The target is a type II toxin-antitoxin system VapC family toxin.

Target sequence: MKKLYVDTNVFLRFLLQDNIKQAKVAEKNFILAKDEKVKIVIVSEVIPELVYVLSGVYKLSRVNIAKYIENIVKTIYLNVEQRDVWIKVMSIYPQVNFDVVDIFLAVKAKEENGEVLSFDKDFEKLEKHLSI

Starting nanobody, numbered sequentially along the chain: QVQLVESGGGLVQAGGSLRLSCAASGYTDNIRFMGWYRQAPGKERELVAGINLLVGKTYYADSVKGRFTISRDNAKNTVYLQMNSLKPEDTAVYYCAALPFSDLLLRYWGQGTQVTVSS

A model of the two together, with the target as the first chain:
């Protein structure tokens, strides 16, 4: 089965429908993945890049960003690296005002019974939110 | 669970105008894109105009650019298609569609409205 490693732009075109030809190509490949004709892989680094573009370029709210990315990472026919971590990150992202990578670091460390080394005094506030 | 209701189709002579409406109801906060598709007899359904509800960006097929205008009324969850300078080739059933956040491949469809352009 053919493997496709998809980049951030694929999800942008599909979400926004701002280039219909490219959005159709994305859709075709998502259909092929759902039908088990290709294997789509989303490397972990694509997720924060998508967050930054949606927030910085398209000015989407944290709530709408989390909605869309949660939908991507919950889609079972997409092979998302660290899926369960990203699902948890997106449940937290709209509730706090921390960078997505900081939230990922805190979630990852907690799930692996590790500790975060950080020079950011506000990081303790994030860790307190996770213990709820 | 979004319901789409189209209206405004009919018979018009070439060069005329029609305005289609598509009212969305139900779980409308989940919609990221709305568009108008058309299907002529024996042909596949094609997207003719669309609007991204997150950023307001619009799309038009080349065959309708300059003649059709898509717009929205945020207060009414309604999308309009103003069709000017109509041609017999525009004759089709026009369907409203909505793309939700919740499923990458799911589309909601209206029942369609007939547009007939006589020469």
């Amino acid at each position: 089965m053919k493997k496709l490693y998809v980049d951030t732009n694929v999800f942008l075109r599909f979400l926004l429908q701002d280039n219909i030809k490219q959005a159709k190509v994305a859709e075709k490949n998502f259909i092929l993945a759902k039908d088990e004709k290709v294997k789509i892989v989303i490397v972990s680094e694509v997720i924060p890049e998508l967050v930054y573009v949606l927030s910085g370029v398209y000015k989407l709210s944290r709530v709408n960003i989390a909605k869309y990315i949660e939908n991507i990472v919950k889609t079972i026919y997409l092979n998302v690296e660290q899926r369960d971590v990203w699902i948890k990150v997106m449940s937290i992202y709209p509730q706090v005002n921390f960078d997505v990578v900081d939230i990922f670091l805190a979630v990852k460390a907690k799930e692996e019974n590790g500790e975060v080394l950080s020079f950011d005094k506000d990081f303790e506030k994030l860790e307190k939110h996770l213990s709820i | 669970q979004v319901q789409l209701v189209e209206s405004g189709g009919g018979l018009v002579q070439a060069g005329g105008s029609l305005r289609l409406s598509c009212a969305a109801s139900g779980y409308t906060d989940n919609i990221r894109f709305m568009g108008w598709y058309r299907q002529a007899p024996g042909k596949e359904r094609e997207l003719v105009a669309g609007i991204n509800l997150l950023v307001g960006k619009t799309y038009y097929a080349d065959s309708v650019k300059g003649r059709f205008t898509i717009s929205r009324d945020n207060a009414k969850n309604t999308v309009y298609l103003q069709m000017n300078s109509l041609k017999p080739e525009d004759t089709a059933v026009y369907y409203c569609a909505a793309l939700p956040f919740s499923d990458l491949l799911l589309r909601y469809w209206g029942q369609g409205t007939q547009v007939t352009v006589s020469s």

All structures and binding outcomes here are computational estimates, and none has been measured.

## Step 1: Arg32→Tyr/Met34→Val

In the binder's CDR1, Arg32 lay against target Leu15 and hydrogen-bonded to the backbone of target Phe14 and Leu15, while Met34 made no lasting contact. Predicted affinity rose, and this variant became the running best. Tyr32 gave up the hydrogen bonds but stayed against Leu15, and Val34 remained outside the interface. An aromatic ring may suit this hydrophobic spot, though either substitution could have supplied the gain.

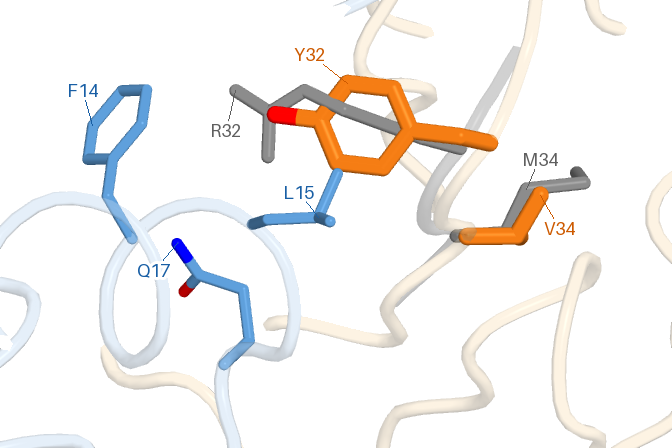
Arg32→Tyr/Met34→Val near target Phe14, Leu15 and Gln17, with old side chains gray, new ones orange and target residues blue. In every panel, a dashed line is a polar contact in that particular model; the discussion ignores those that don't recur across predictions.

## Step 2: Leu54→Gly/Leu105→Tyr

Leu54 in CDR2 touched target Leu60, and Leu105 in CDR3 rested on target Phe30, Ile31, Lys34 and Tyr77. The pair was predicted to impair binding severely and was dropped. No reliable binding orientation emerged. Glycine removes a hydrophobic side chain and tyrosine may crowd its site, so both were plausible causes.

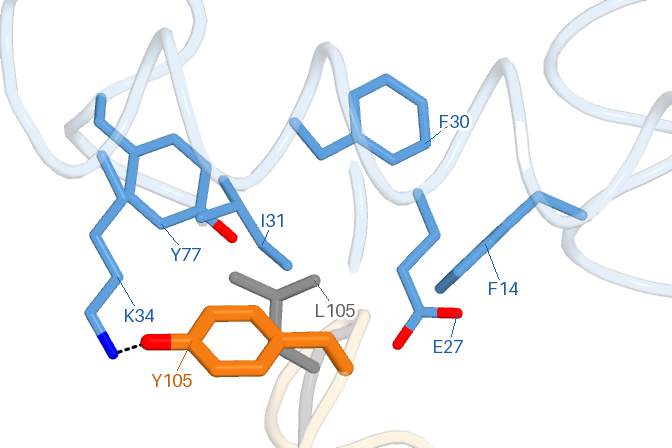
Leu105→Tyr among target Phe30, Ile31, Lys34 and Tyr77.

## Step 3: Lys57→Ser/Leu99→Arg

Lys57 in CDR2 lay beside target Asp18, and Leu99 in CDR3 touched target Gln17. This variant was predicted to bind more tightly and became the running best. Ser57 had no persistent partner, but Arg99 formed a salt bridge with target Glu27, already paired with binder Arg107. Binder Val55 also picked up target Leu16. The added charge pairing was the likeliest benefit, although it was not tested alone.

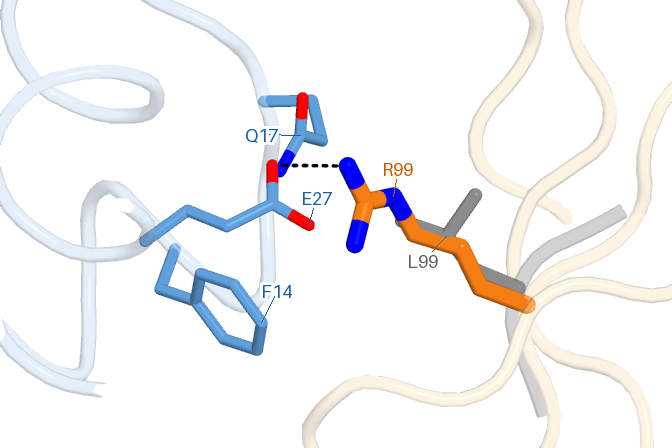
Leu99→Arg near target Phe14, Gln17 and Glu27.

## Step 4: Asp29→Tyr/Leu54→Tyr/Val55→Leu/Asp103→Tyr

Asp29 in CDR1 made a backbone hydrogen bond to target Lys67, and Asp103 in CDR3 grazed target Asn71. In CDR2, Leu54 contacted target Leu15, Leu60 and Asn64, and Val55 met target Leu16, Tyr58 and Leu60.

Predicted affinity fell sharply, and the set was discarded. Tyr29 lost the hydrogen bond, Tyr54 kept only Asn64, and binder Asn52 lost its bond to the target Leu15 backbone. Leu55 and Tyr103 found no new partners. The added bulk may have displaced the loops.

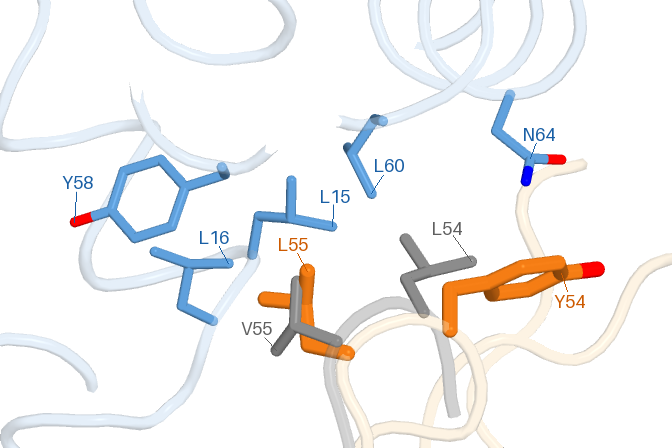
Val55→Leu/Leu54→Tyr near target Leu15, Leu16, Tyr58, Leu60 and Asn64.

## Step 5: Tyr32→Trp/Asn52→Tyr

Tyr32 rested on target Leu15, whose backbone was hydrogen-bonded to Asn52 of CDR2. The variant came out far behind in the prediction and was not kept. Trp32 still reached Leu15, while Tyr52 traded the hydrogen bond for contact with target Leu16 and Gln17. Binder Phe33 and framework Leu47 lost target Gln17 and Ile20, respectively, suggesting that the larger side chains pushed this edge apart.

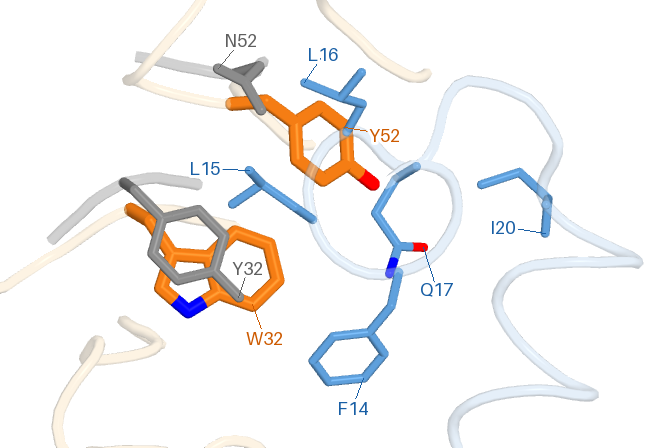
Asn52→Tyr/Tyr32→Trp near target Leu15, Leu16, Gln17 and Ile20.

## Step 6: Tyr59→Gln/Ser102→Thr

Tyr59 in CDR2 leaned on target Ile20, and Ser102 in CDR3 only brushed target Asn71. Predicted affinity was essentially unchanged, so the running best stood. Gln59 hydrogen-bonded to the backbone of target Gln17, Asn19 and Ile20, while Thr102 stayed peripheral. Binder Tyr32, Asn52 and Leu54 gained target Tyr68 but lost contacts at target Leu15 or Leu60, so gains and losses may have cancelled.

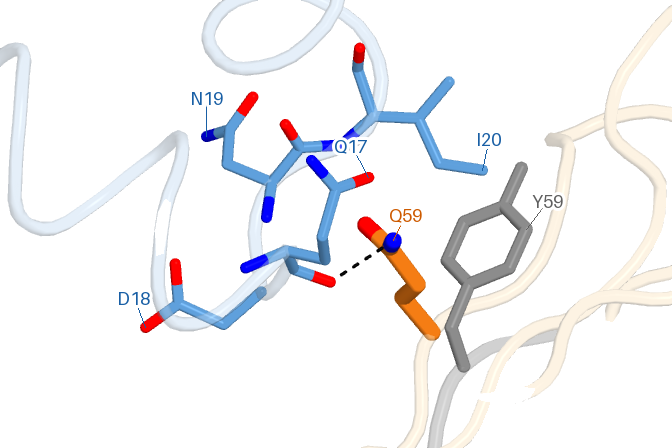
Tyr59→Gln beside target Gln17, Asp18, Asn19 and Ile20.

## Step 7: Tyr32→Met/Arg107→Lys

Tyr32 contacted target Leu15, and Arg107 in CDR3 formed a salt bridge with target Glu27. These substitutions were expected to reduce affinity and were set aside. Met32 touched both Leu15 and target Tyr68, and Lys107 kept the salt bridge, so the contacts did not explain the decline.

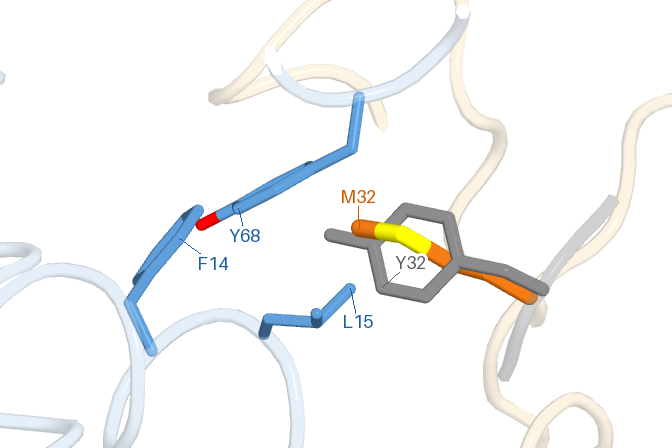
Tyr32→Met near target Phe14, Leu15 and Tyr68.

## Step 8: Tyr32→Phe/Phe101→Tyr

Tyr32 sat against target Leu15. Phe101 in CDR3 lay along target Lys67 and Tyr68, with a backbone hydrogen bond to target Asn71. The variant was predicted to bind more weakly and was not adopted. Both new rings preserved those contacts, but binder Arg99 left target Glu27 for target Phe14 and Gln17. Losing that salt bridge may have contributed.

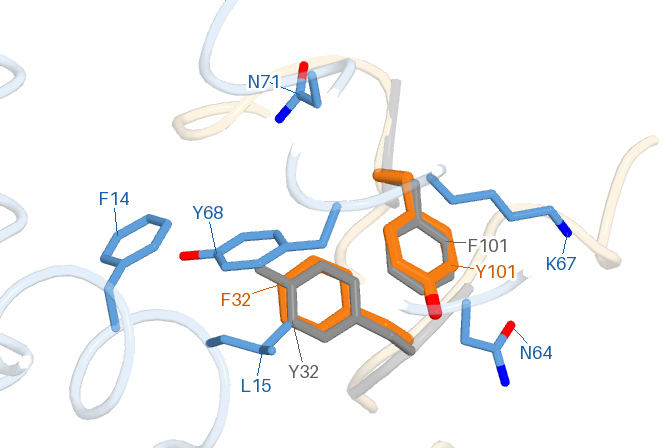
Phe101→Tyr/Tyr32→Phe near target Leu15, Lys67, Tyr68 and Asn71.

## Step 9: Phe101→Tyr/Leu104→Ile

Phe101 contacted target Lys67, Tyr68 and Asn71, while nearby Leu104 nestled against target Phe14, Phe30 and Asn71. Predicted affinity fell, leaving the running best in place. Tyr101 kept the same partners, and Ile104 held the phenylalanines but lost Asn71. Tyr101 was shared with step 8, hinting that its hydroxyl was costly, though isoleucine's different branching could also have mattered.

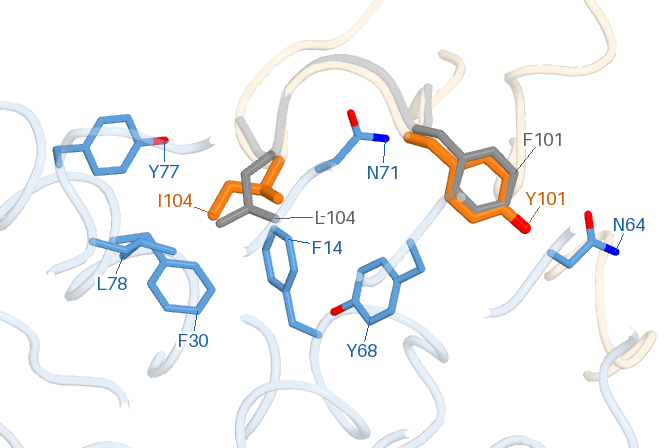
Leu104→Ile/Phe101→Tyr near target Phe14, Phe30, Tyr68 and Asn71.

## Step 10: Asp29→Thr/Asn30→Asp/Phe33→Tyr/Ser102→Ile

In CDR1, the Asp29 backbone bonded to target Lys67, Asn30 had no regular partner, and Phe33 rested on target Gln17. Ser102 skimmed target Asn71. Together the substitutions were predicted to improve binding, and all entered the running best. Each position kept its earlier role, and binder Phe101 gained target Asn64. Tyrosine may suit polar Gln17, but the contacts singled out no cause.

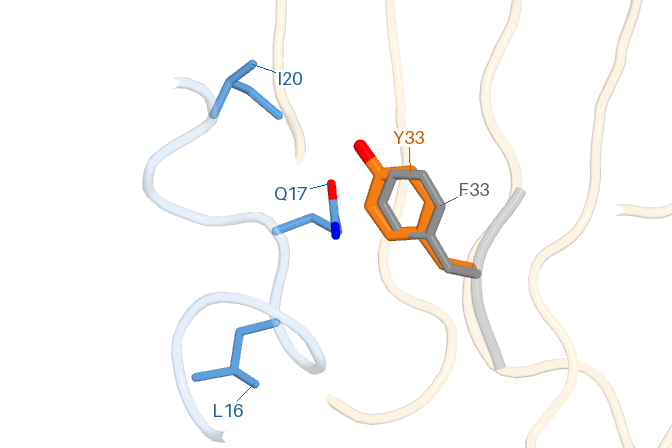
Phe33→Tyr near target Leu16, Gln17 and Ile20.

## Step 11: Tyr33→Gln/Tyr59→Glu

Tyr33 lay on target Gln17 and Tyr59 on target Ile20. This pair came out behind in the prediction and was dropped. Gln33 still met Gln17, and Glu59 touched Ile20 and target Asp18. Since glutamine at 59 had been tolerated, the likely costs were a negative charge beside Asp18, the loss of the ring at 33, or both.

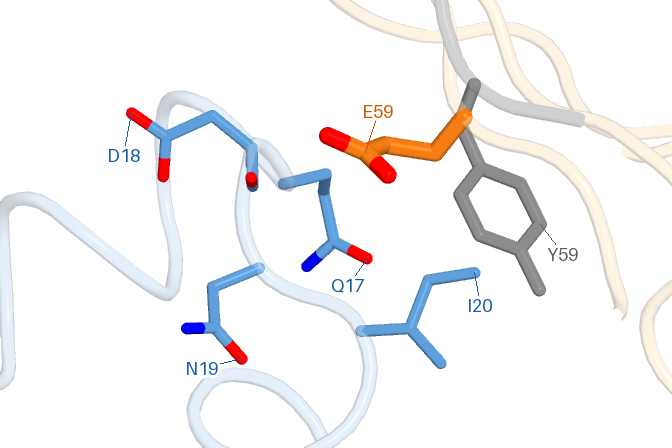
Tyr59→Glu beside target Gln17, Asp18, Asn19 and Ile20.

## Step 12: Thr29→Asp/Asp30→Asn/Arg99→Leu/Ile102→Ser

These substitutions restored starting residues. The Thr29 backbone bonded to target Lys67, Asp30 had no stable contact, Arg99 engaged target Gln17 and Glu27, and Ile102 grazed target Asn71. The reversion was expected to reduce affinity and was not carried forward. Leu99 kept Gln17 but could not pair with Glu27, while the other reverted positions behaved as before. The missing salt bridge probably outweighed the extra contacts made by binder Leu104 and Leu105.

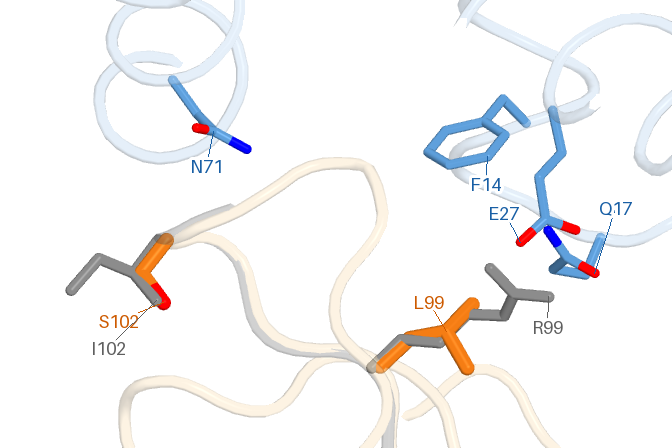
Arg99→Leu/Ile102→Ser near target Gln17, Glu27 and Asn71.

## Step 13: Thr29→Asp/Ile102→Thr

Thr29 reached target Lys67 through a backbone hydrogen bond, and Ile102 was only marginally in touch with target Asn71. The variant came out about level in the prediction, and the running best was retained. Asp29 kept the bond and Thr102 stayed at the rim. Neither side chain appeared important, which strengthened the suspicion that Arg99 mattered in step 12.

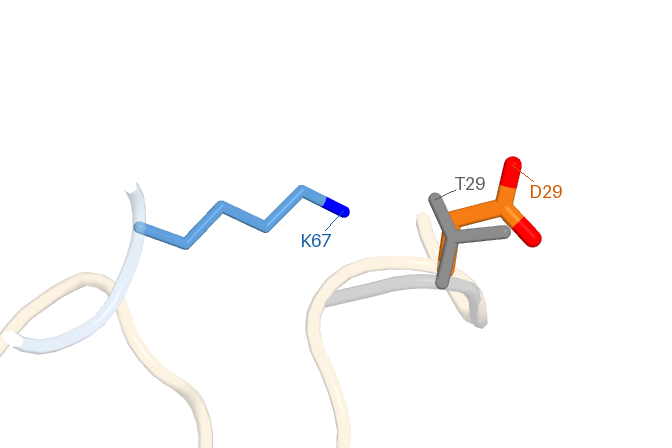
Thr29→Asp beside target Lys67.

## Step 14: Val55→Tyr/Arg99→His

Val55 touched target Leu16, while Arg99 contacted target Gln17 and paired with target Glu27. Predicted affinity dropped, and neither substitution was kept. Tyr55 met target Tyr58 in place of Leu16, and His99 retained only Gln17. Histidine is shorter than arginine and mostly uncharged, which would explain the lost salt bridge, though the change at 55 may have shared the cost.

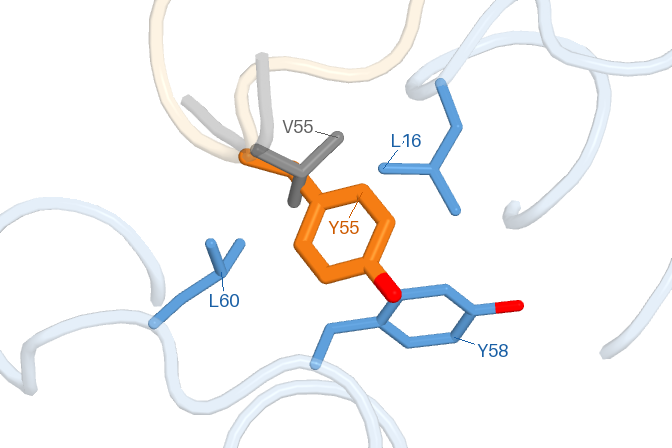
Val55→Tyr near target Leu16, Tyr58 and Leu60.

## Step 15: Val55→Thr/Leu105→Asn

Val55 rested on target Leu16, and Leu105 covered target Phe30, Ile31 and Lys34. The variant was predicted to bind much more weakly and was discarded. Thr55 made only glancing contact, and Asn105 exchanged its packing for a hydrogen bond to target Tyr77. Binder Thr29 also lost its bond to target Lys67. Polar side chains were probably poor replacements on these largely hydrophobic surfaces.

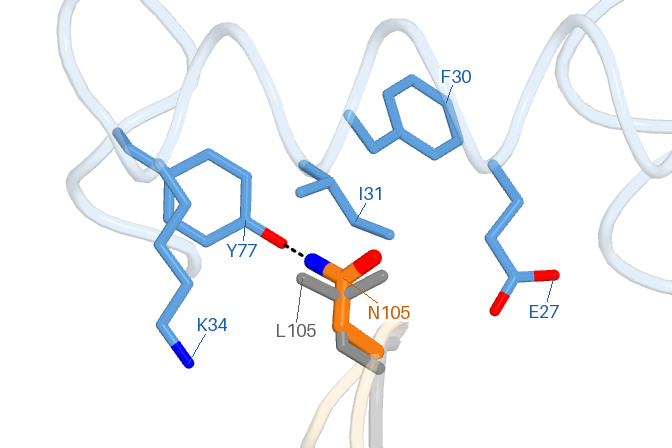
Leu105→Asn near target Phe30, Ile31, Lys34 and Tyr77.

## Step 16: Tyr32→Lys/Leu105→Asn

Tyr32 lay against target Leu15, and Leu105 against target Phe30, Ile31 and Lys34. Predicted affinity fell steeply, so the running best stayed. The complex could not be modelled with confidence. Every variant replacing Leu105 had fared very poorly, suggesting that it was an anchor, although a charge beside Leu15 may also have hurt here.

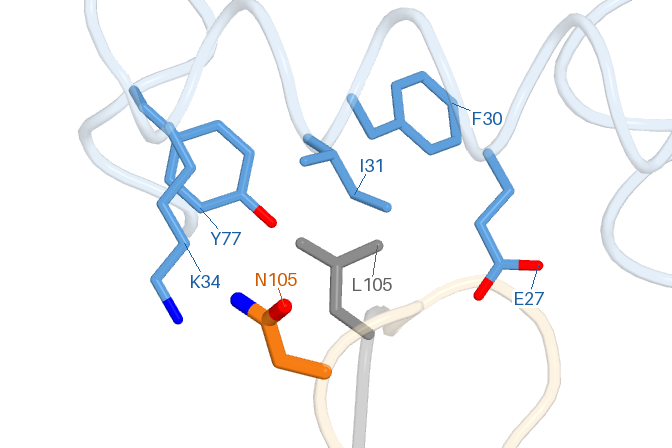
Leu105→Asn, overlaid on the earlier design's pose, near target Phe30, Ile31, Lys34 and Tyr77.

## Step 17: Thr29→Asp/Val34→Met/Arg99→Leu/Ile102→Thr

The Thr29 backbone bonded to target Lys67, Val34 stood clear of the target, Arg99 engaged target Gln17 and Glu27, and Ile102 brushed target Asn71. The combination was predicted to impair binding and was not adopted. Among these positions, the only contact lost was the Glu27 salt bridge. Because the substitutions at 29 and 102 had been neutral in step 13, the decline pointed to Leu99, with an indirect effect of Met34 still possible.

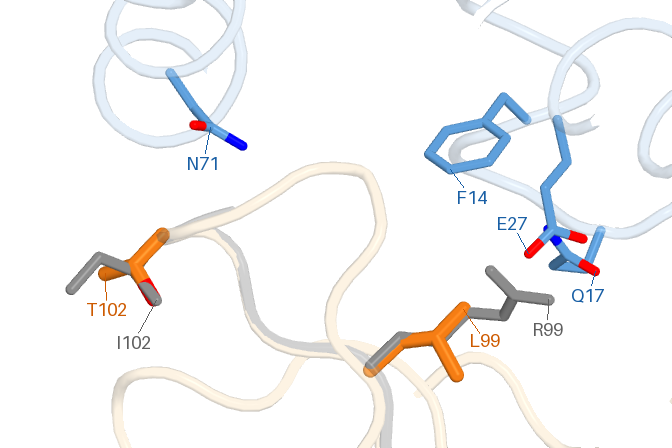
Arg99→Leu/Ile102→Thr near target Gln17, Glu27 and Asn71.

## The final design and what the target wants

The best design came from step 10 and carried Asp29→Thr/Asn30→Asp/Arg32→Tyr/Phe33→Tyr/Met34→Val/Lys57→Ser/Leu99→Arg/Ser102→Ile. It was predicted to bind far more tightly than the starting nanobody, with a confidently modelled interface.

Final sequence: QVQLVESGGGLVQAGGSLRLSCAASGYTTDIYYVGWYRQAPGKERELVAGINLLVGSTYYADSVKGRFTISRDNAKNTVYLQMNSLKPEDTAVYYCAARPFIDLLLRYWGQGTQVTVSS

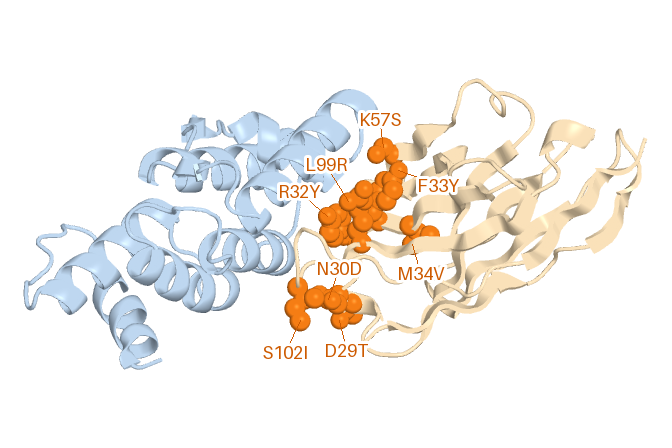
The whole final complex, with the target pale blue, the binder pale orange and side chains that differ from the start as orange spheres.

The predictions favored a hydrophobic CDR3 with positive charge beside it, although substitutions always came in groups and individual roles remain inferences. The preferred binder had Leu104 on target Phe14 and Phe30, Leu105 on target Phe30, Ile31 and Lys34, and Phe101 along target Asn64, Lys67 and Tyr68. Arginines at binder positions 99 and 107 paired with target Glu27.

Along the target stretch from Leu15 to Ile20, the predictions favored binder Tyr32 on Leu15, Tyr33 on Gln17 and compact Asn52 bonding to the backbone, with aliphatic Leu54 and Val55 against the target's leucines. Binder Leu47 and Tyr59 covered target Ile20, though glutamine was tolerated at 59. Binder positions 29 and 102 accepted some variation.

The predictions argued most strongly against replacing binder Leu105 or placing large rings at 52 and 54. They also disfavored removing the charge at 99, adding a hydroxyl to Phe101 and putting an acid near target Asp18.